The nanobody covered a mostly helical surface of LYR motif-containing protein 2 from Microgastrinae, where aromatic and aliphatic side chains lay among acidic ones, with short loops at the edge.

Target sequence: MLNKISSSSMNLKQFLVRQQVITLYRNILRTIRKIPAKEDQNYFLDWARSEFKANKSITDEFAIKSLIVHGENSMKELEKNLNYSK

Starting nanobody: QVQLQESGGGLVQAGGSLRLSCAASGNTSSINIMGWYRQAPGKEREFVAGILSGMTSYADSVKGRFTISRDNAKNTVYLQMNSLKPEDTAVYYCAAKNILSTDRYWGQGTQVTVSS

Predicted starting complex, target first:
Amino acid sequence: MLNKISSSSMNLKQFLVRQQVITLYRNILRTIRKIPAKEDQNYFLDWARSEFKANKSITDEFAIKSLIVHGENSMKELEKNLNYSK
Amino acid sequence: QVQLQESGGGLVQAGGSLRLSCAASGNTSSINIMGWYRQAPGKEREFVAGILSGMTSYADSVKGRFTISRDNAKNTVYLQMNSLKPEDTAVYYCAAKNILSTDRYWGQGTQVTVSS
Repeated sequence: MLNKISSSSMNLKQFLVRQQVITLYRNILRTIRKIPAKEDQNYFLDWARSEFKANKSITDEFAIKSLIVHGENSMKELEKNLNYSK
Repeated sequence: QVQLQESGGGLVQAGGSLRLSCAASGNTSSINIMGWYRQAPGKEREFVAGILSGMTSYADSVKGRFTISRDNAKNTVYLQMNSLKPEDTAVYYCAAKNILSTDRYWGQGTQVTVSS
């Protein structure tokens, strides 16, 4: 899971951006559950974990916001494919 | 109605590299997931890598060494295999499907042999 930033030096802005990441991750997981095949769900769960694990030690707001943009774009692409021509 | 043709397999020494290709033909308009599986003698077929719209997933055993990519214009998926190990020896199968389906199309397989 995401590591807690030190409370003694953490500013409120970093905390709020980190909450956005947590909310986005939950939404991605919710979208993945719409995938019919369980094996495919597991593949995308691995993708999601890898994406967010690689960035969970980041404290730089720019890097965290870049993760948010990448995650949102990926979720849109997944939703598009789940709703394509249906 | 989808045909998958793998190429690029062969014999390579440990530490070496190979690049596999898989071209899809036929009724490909609904294909949005492509990937690679492998089967070593006496073992079950296992997932190696998959791709949908830039979202990639890898088996733990190949992370950092293998890279999957796709050319949508050619309906072709690639597997770049670096730092090959003897345990990577297997028949590699291309797979393709629609994310809404539970069934996959399979290729014929291409042999990869990594000698120590």

One helical stretch of the target presented Glu39, Asp40, Tyr43, Phe44, Asp46 and Trp47, and another presented Ser74, Glu77, Leu78 and Asn81. All structures and outcomes here came from computation, not from experiment.

Numbering is sequential along each chain and follows no antibody scheme. Mutated residues belong to the nanobody, and the partners they touch belong to the target. Each round began from the best design so far, called the parent sequence.

## Round 1: Leu100Glu

Leu100 in CDR3 rested against Pro36 and Leu82. Changing it to glutamate gave a predicted loss. The new side chain kept only Leu82, and its charge may have been poorly suited to these nonpolar neighbors.

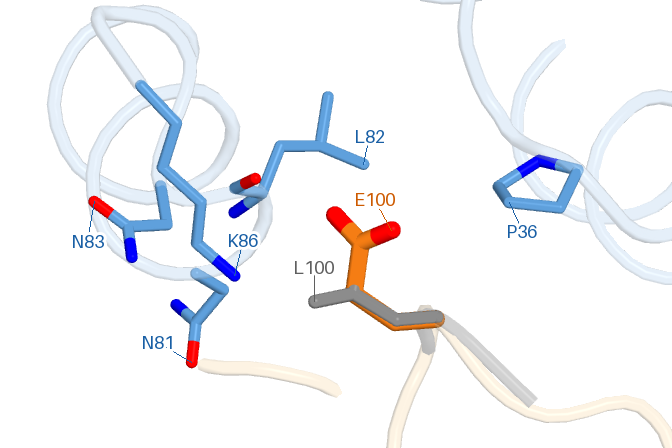
Leu100Glu near Pro36 and Leu82, with the old side chain gray, the new one orange and target residues blue. Throughout, dashed lines are the polar contacts of just the one model drawn; a bond that most other predictions lack is treated as absent in the text.

## Round 2: Leu52Ile and Met55Ile

Two CDR2 residues became isoleucine: Leu52, which touched Phe44 and Asn81, and Met55, which lay among Phe44, Trp47, Ser74, Glu77 and Leu78. The pair was predicted to be severely damaging. No reliable complex emerged, perhaps because branching near the backbone fitted badly at one or both sites.

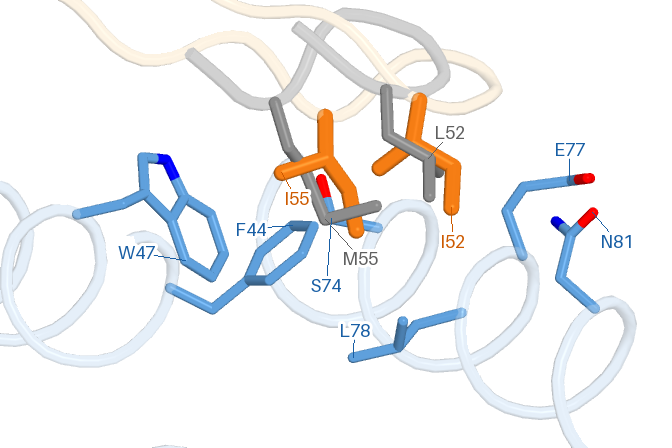
Leu52Ile and Met55Ile with target Phe44, Trp47, Leu78 and Asn81.

## Round 3: Asn32Ile

Asn32 in CDR1 lay against Asn81 and hydrogen-bonded to it. Isoleucine here brought a large predicted loss, and the nanobody could not be placed with confidence. Its hydrocarbon side chain cannot form that bond, which may have contributed.

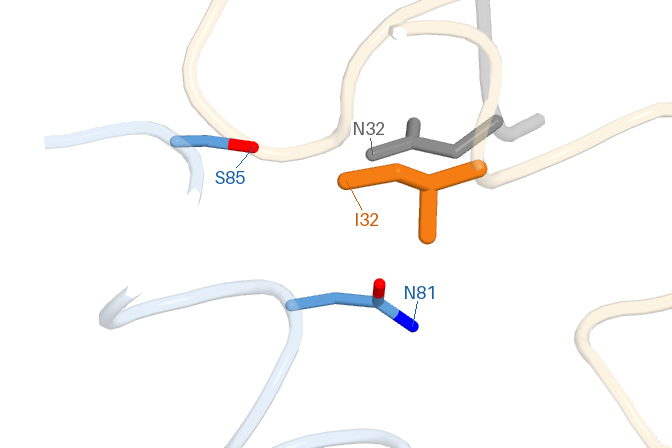
Asn32Ile beside target Asn81 and Ser85.

## Round 4: Ile33Arg

Arginine replaced Ile33, a CDR1 residue that only grazed Asp40 and Phe44. It was predicted to be tolerated, but offered no advantage and was not kept. Arg33 formed a salt bridge with Asp40 and touched Tyr43, while the nanobody's Leu52, Lys97 and Ile99 each gave up a contact, so the effects may have cancelled.

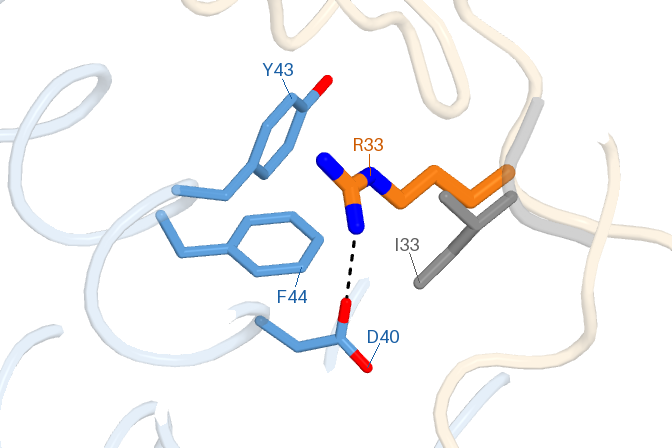
Ile33Arg with target Asp40, Tyr43 and Phe44.

## Round 5: Asn32Thr and Leu100Phe

Threonine replaced Asn32, the partner of Asn81, and phenylalanine replaced Leu100 beside Pro36 and Leu82. A large predicted loss followed, with no dependable binding arrangement. Threonine may have been too short or the ring too bulky, but the two effects could not be separated.

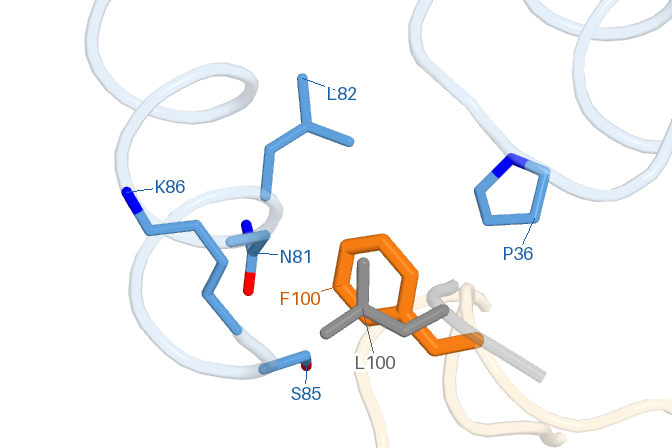
Leu100Phe near target Pro36 and Leu82.

## Round 6: Leu52Trp and Ser101Gly

Leu52, against Phe44 and Asn81, became tryptophan, while CDR3's Ser101, just brushing Ala37 and Asp40, became glycine. This was predicted to be damaging and left the nanobody's placement uncertain. The indole may have been oversized, or glycine may have loosened the loop.

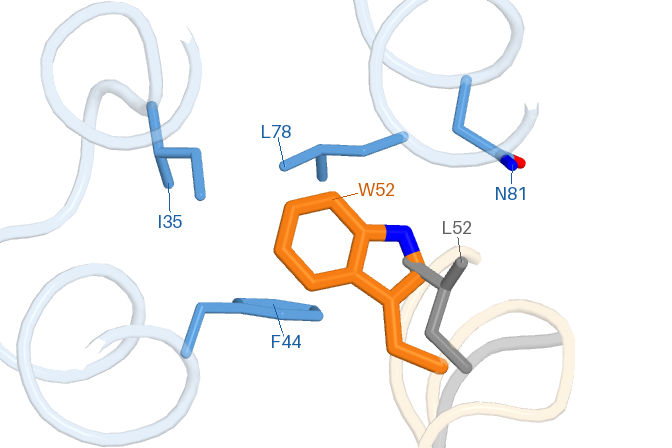
Leu52Trp laid onto the parent's pose, near target Phe44, Leu78 and Asn81.

## Round 7: Met55Arg

Met55 reached between the helices to Phe44, Trp47, Ser74, Glu77 and Leu78. Substituting arginine was predicted to be highly damaging. No convincing complex formed, probably because a largely nonpolar pocket could not compensate for burying a charge.

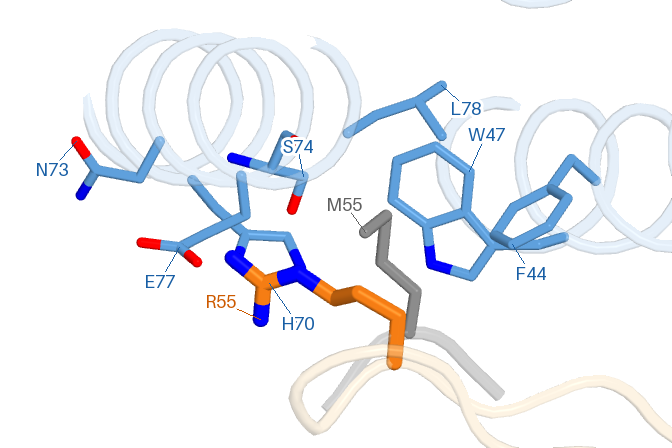
Met55Arg laid onto the parent's pose, among target Phe44, Trp47, Ser74 and Leu78.

## Round 8: Ser57His and Lys97Tyr

Ser57 in CDR2 hydrogen-bonded to Asp46 and the Tyr43 backbone, and Lys97 in CDR3 formed a salt bridge with Asp40. Replacing them with histidine and tyrosine produced a large predicted loss. The interface could not be modelled reliably; crowding at position 57 or the missing charge at 97 could have been responsible.

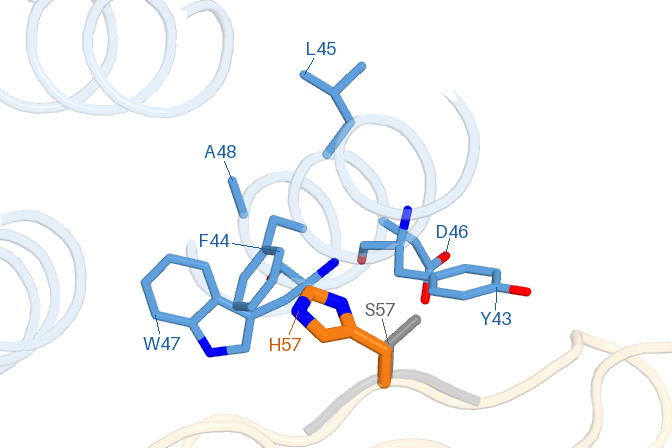
Ser57His laid onto the parent's pose, beside target Tyr43 and Asp46.

## Round 9: Leu52Phe and Leu100Asn

Leu52, touching Phe44 and Asn81, became phenylalanine, and Leu100, touching Pro36 and Leu82, became asparagine. The result was a large predicted gain, and both mutations entered the parent sequence.

Phe52 kept leucine's partners, added Glu77 and Leu78, and bonded through its backbone to Tyr43. Asn100 lay against Asn83 and hydrogen-bonded to the backbone of Asn81 and Asn83. The flat ring plausibly filled the space between the helices better, while the amide satisfied exposed backbone groups. Neither was tested alone, so the credit belonged to the pair.

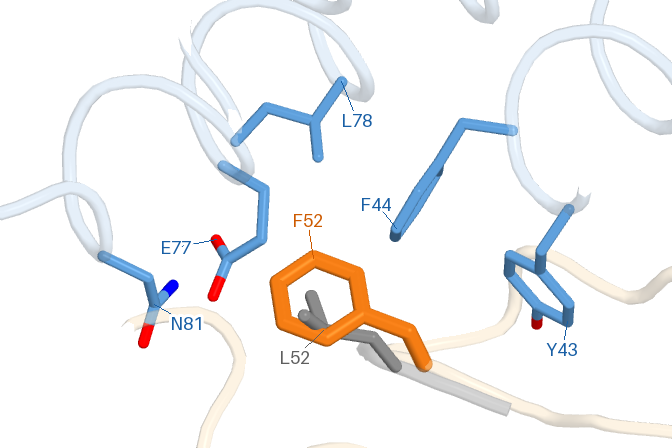
Leu52Phe with target Tyr43, Phe44, Glu77, Leu78 and Asn81.

## Round 10: Ser53Ile and Arg104Glu

Isoleucine replaced CDR2's Ser53, then hydrogen-bonded to Glu77, and glutamate replaced CDR3's Arg104, which paired with Glu39 and Asp40. The predicted loss was large, and no trustworthy pose remained. An acid facing two acids was probably repelled, though losing the serine hydroxyl may also have mattered.

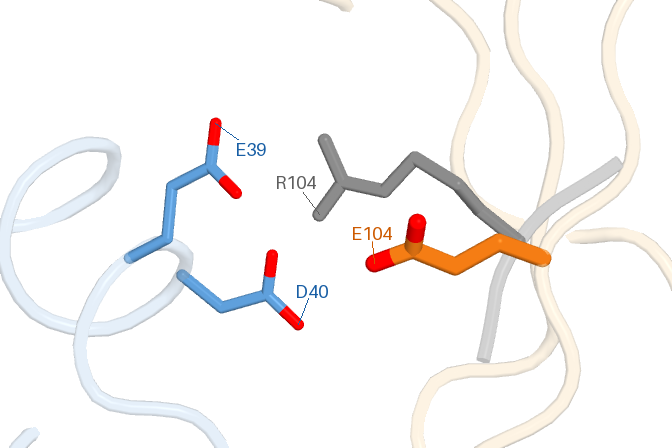
Arg104Glu laid onto the parent's pose, with target Glu39 and Asp40.

## Round 11: Met55Leu

Met55, in its pocket between the helices, was exchanged for the similarly hydrophobic leucine. The mutation was predicted to be damaging. Leu55 retained Phe44, Trp47 and Ser74 but no longer reached Glu77 or Leu78, suggesting that methionine's length and flexibility mattered along with its nonpolar character.

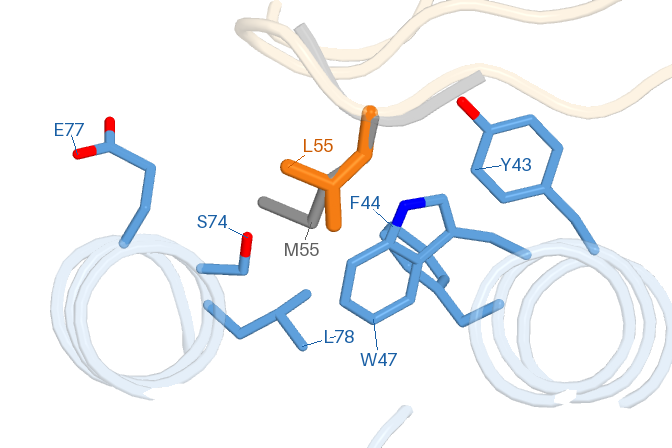
Met55Leu among target Phe44, Trp47, Ser74, Glu77 and Leu78.

## Round 12: Ile99Phe

Ile99 in CDR3 nestled against Ile35, Phe44, Asn81 and Leu82. Enlarging it to phenylalanine caused a large predicted loss. The ring added Asp40 and Leu78, but the nanobody's Ser53 lost its bond to Glu77, and its Arg104 lost the salt bridge to Asp40. Extra bulk may have displaced these polar pairs.

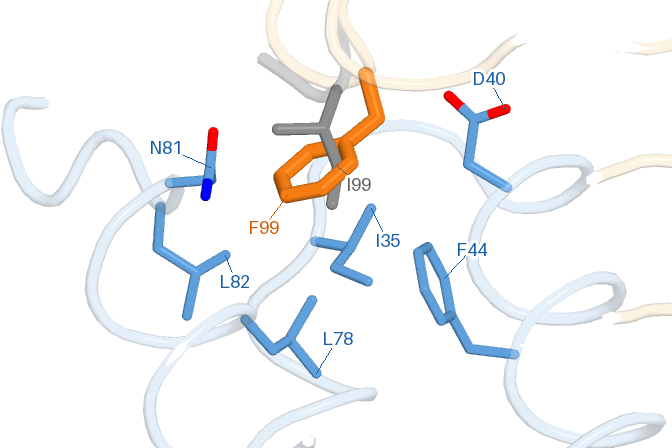
Ile99Phe with target Ile35, Asp40, Phe44 and Leu82.

## Round 13: Ser57Asn and Tyr58Phe

Ser57, bonded to Tyr43 and Asp46, became asparagine, and its neighbor Tyr58, scarcely reaching Asp46, became phenylalanine. The pair was predicted to be neutral, so the parent sequence stood. Asn57 held Tyr43 but released Asp46, Phe58 had no steady partner, and the nanobody's Lys63 lost its salt bridge to Asp46. That acid may therefore have contributed little.

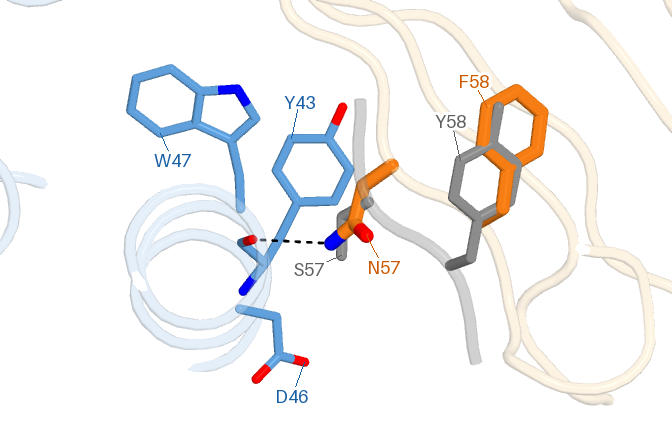
Ser57Asn and Tyr58Phe near target Tyr43, Asp46 and Trp47.

## Round 14: Asn100Gly and Arg104Leu

Glycine replaced Asn100, which held the backbone of Asn81 and Asn83, and leucine replaced Arg104 opposite Glu39 and Asp40. Together they were predicted to be strongly damaging. The binding geometry became uncertain, possibly because two polar anchors of CDR3 went at once.

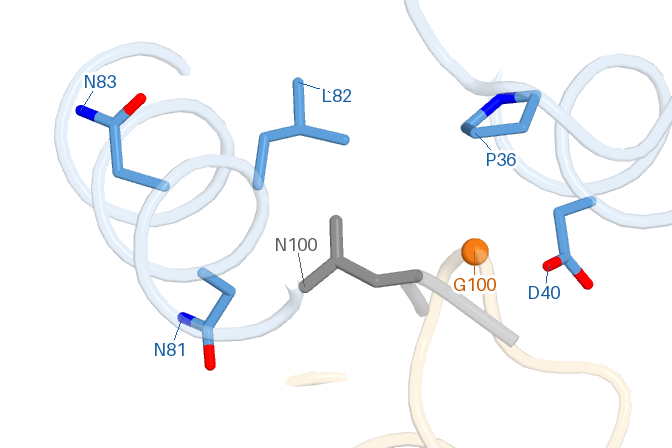
Asn100Gly with target Asn81, Leu82 and Asn83.

## Round 15: Gly50Val

Gly50 in CDR2 met Tyr43 through a backbone hydrogen bond. Valine here was predicted to be advantageous and was carried forward. It pressed against Tyr43, which traded hydrogen bonds with the CDR2 backbone for one with the nanobody's framework Tyr37. The added side chain probably filled a gap beside the aromatic ring.

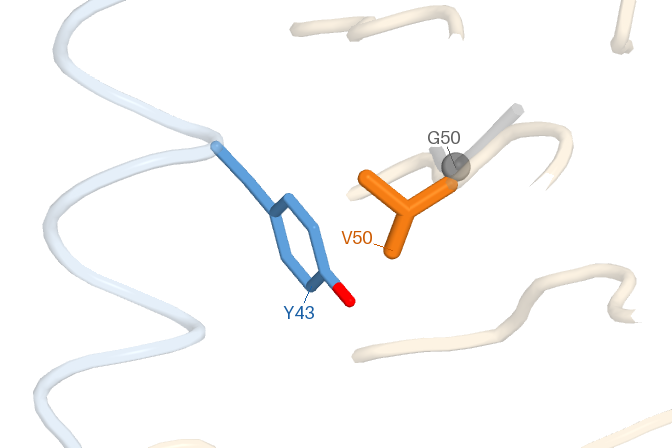
Gly50Val beside target Tyr43.

## Round 16: Ile33Lys and Phe52Leu

Ile33, by then against Phe44, became lysine, and Phe52, spanning Phe44, Glu77, Leu78 and Asn81, reverted to leucine. This was a large predicted loss. Lys33 gained a salt bridge with Asp40 but left Phe44, and Leu52 kept only Phe44 and Leu78. Thinner packing apparently outweighed the new charge pair, although neither mutation could be blamed alone.

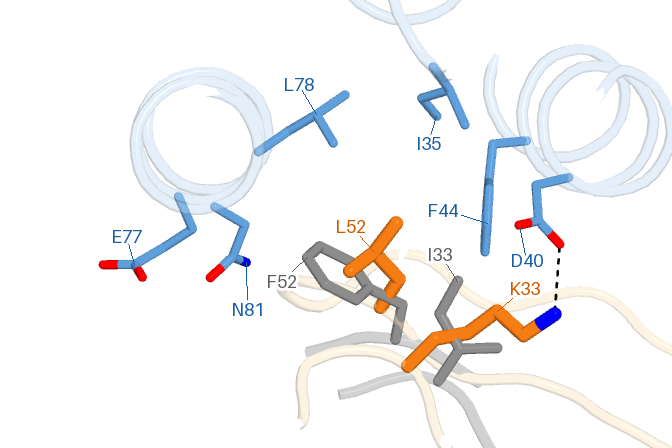
Ile33Lys and Phe52Leu with target Asp40, Phe44, Glu77 and Leu78.

## Round 17: Met55Phe and Arg104Asn

Phenylalanine took the place of Met55 among Phe44, Trp47, Ser74 and Leu78, and asparagine that of Arg104 by Glu39 and Asp40. The combination was predicted to be very damaging, with no credible complex. A rigid ring may not have fitted the pocket, and a neutral amide could not preserve the salt bridges.

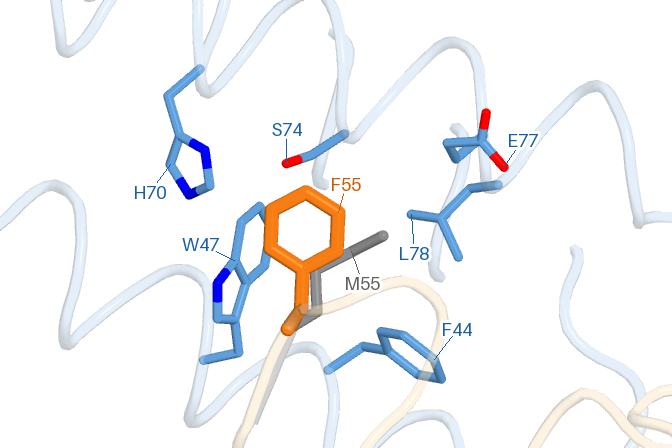
Met55Phe laid onto the parent's pose, among target Phe44, Trp47, Ser74 and Leu78.

## Round 18: Thr56Met and Ser101Val

Thr56 in CDR2, in glancing contact with Trp47, became methionine, and Ser101, at the fringe of Ala37 and Asp40, became valine. A predicted gain brought both into the parent sequence. The new side chains touched the target as faintly as the old, so the contacts did not explain the result.

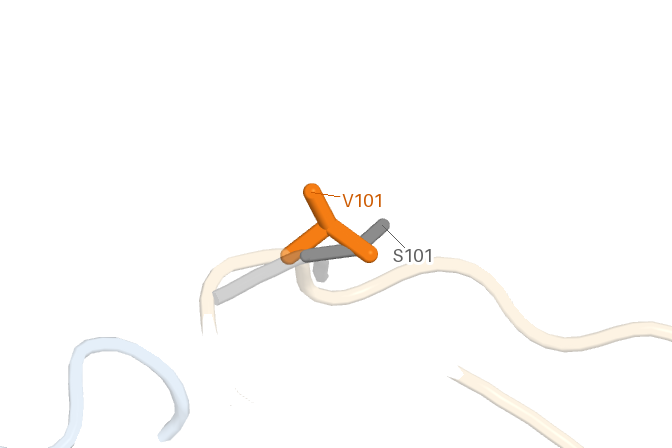
Ser101Val, with no target residue close enough to be drawn.

## Round 19: Val50Pro

Val50, now touching both Tyr43 and Phe44, was mutated to proline, for a predicted loss. Pro50 kept only Tyr43, which returned to bonding with the CDR2 backbone and lost its bonds to the nanobody's Tyr37 and Ser57. Proline seemed to undo much of the arrangement that came with valine.

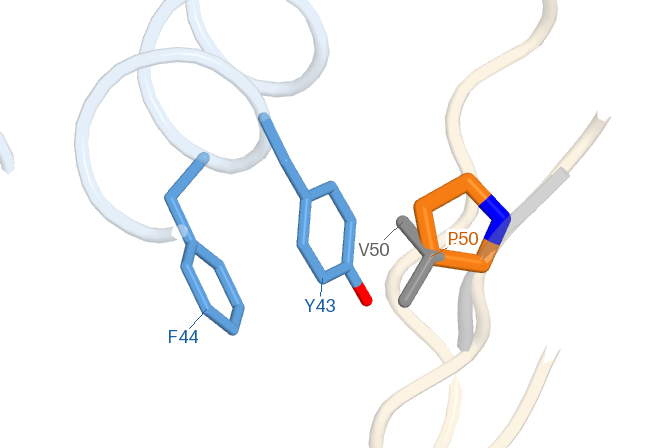
Val50Pro beside target Tyr43 and Phe44.

## The best design and what the predictions favored

The best design came from round 18 and carried Gly50Val, Leu52Phe, Thr56Met, Leu100Asn and Ser101Val. It represented a large predicted gain over the start, and its interface was modelled with confidence.

Final nanobody: QVQLQESGGGLVQAGGSLRLSCAASGNTSSINIMGWYRQAPGKEREFVAVIFSGMMSYADSVKGRFTISRDNAKNTVYLQMNSLKPEDTAVYYCAAKNINVTDRYWGQGTQVTVSS

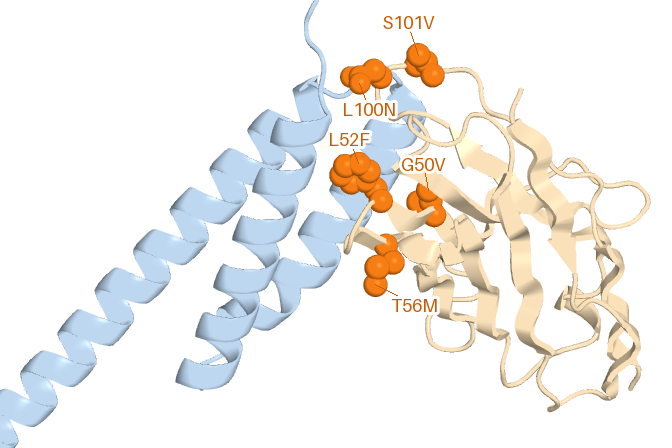
The final complex, with the target pale blue, the nanobody pale orange and side chains that differ from the start as orange spheres.

The predictions favored a closely fitted hydrophobic center over the target's Tyr43, Phe44, Trp47 and Leu78. On the nanobody, this meant a compact valine at 50, phenylalanine at 52 and a flexible methionine at 55, with isoleucine at 99 alongside. Around that center, they favored keeping the nanobody's Lys97 and Arg104 positive opposite Asp40 and Glu39, and having amides at 32 and 100 to hydrogen-bond around the target's Asn81. Met56 and Val101 helped the nanobody as a pair for unclear reasons, while its positions 33, 57 and 58 allowed some variation.

The clearest things to avoid were arginine or leucine at 55, phenylalanine at 99, proline at 50, isoleucine at 32 and glutamate at 100. Every replacement of the nanobody's Arg104 also came with a large predicted loss, though always alongside a second mutation. Added contacts were not enough in themselves, and the predictions appeared to favor side chains that matched the available space.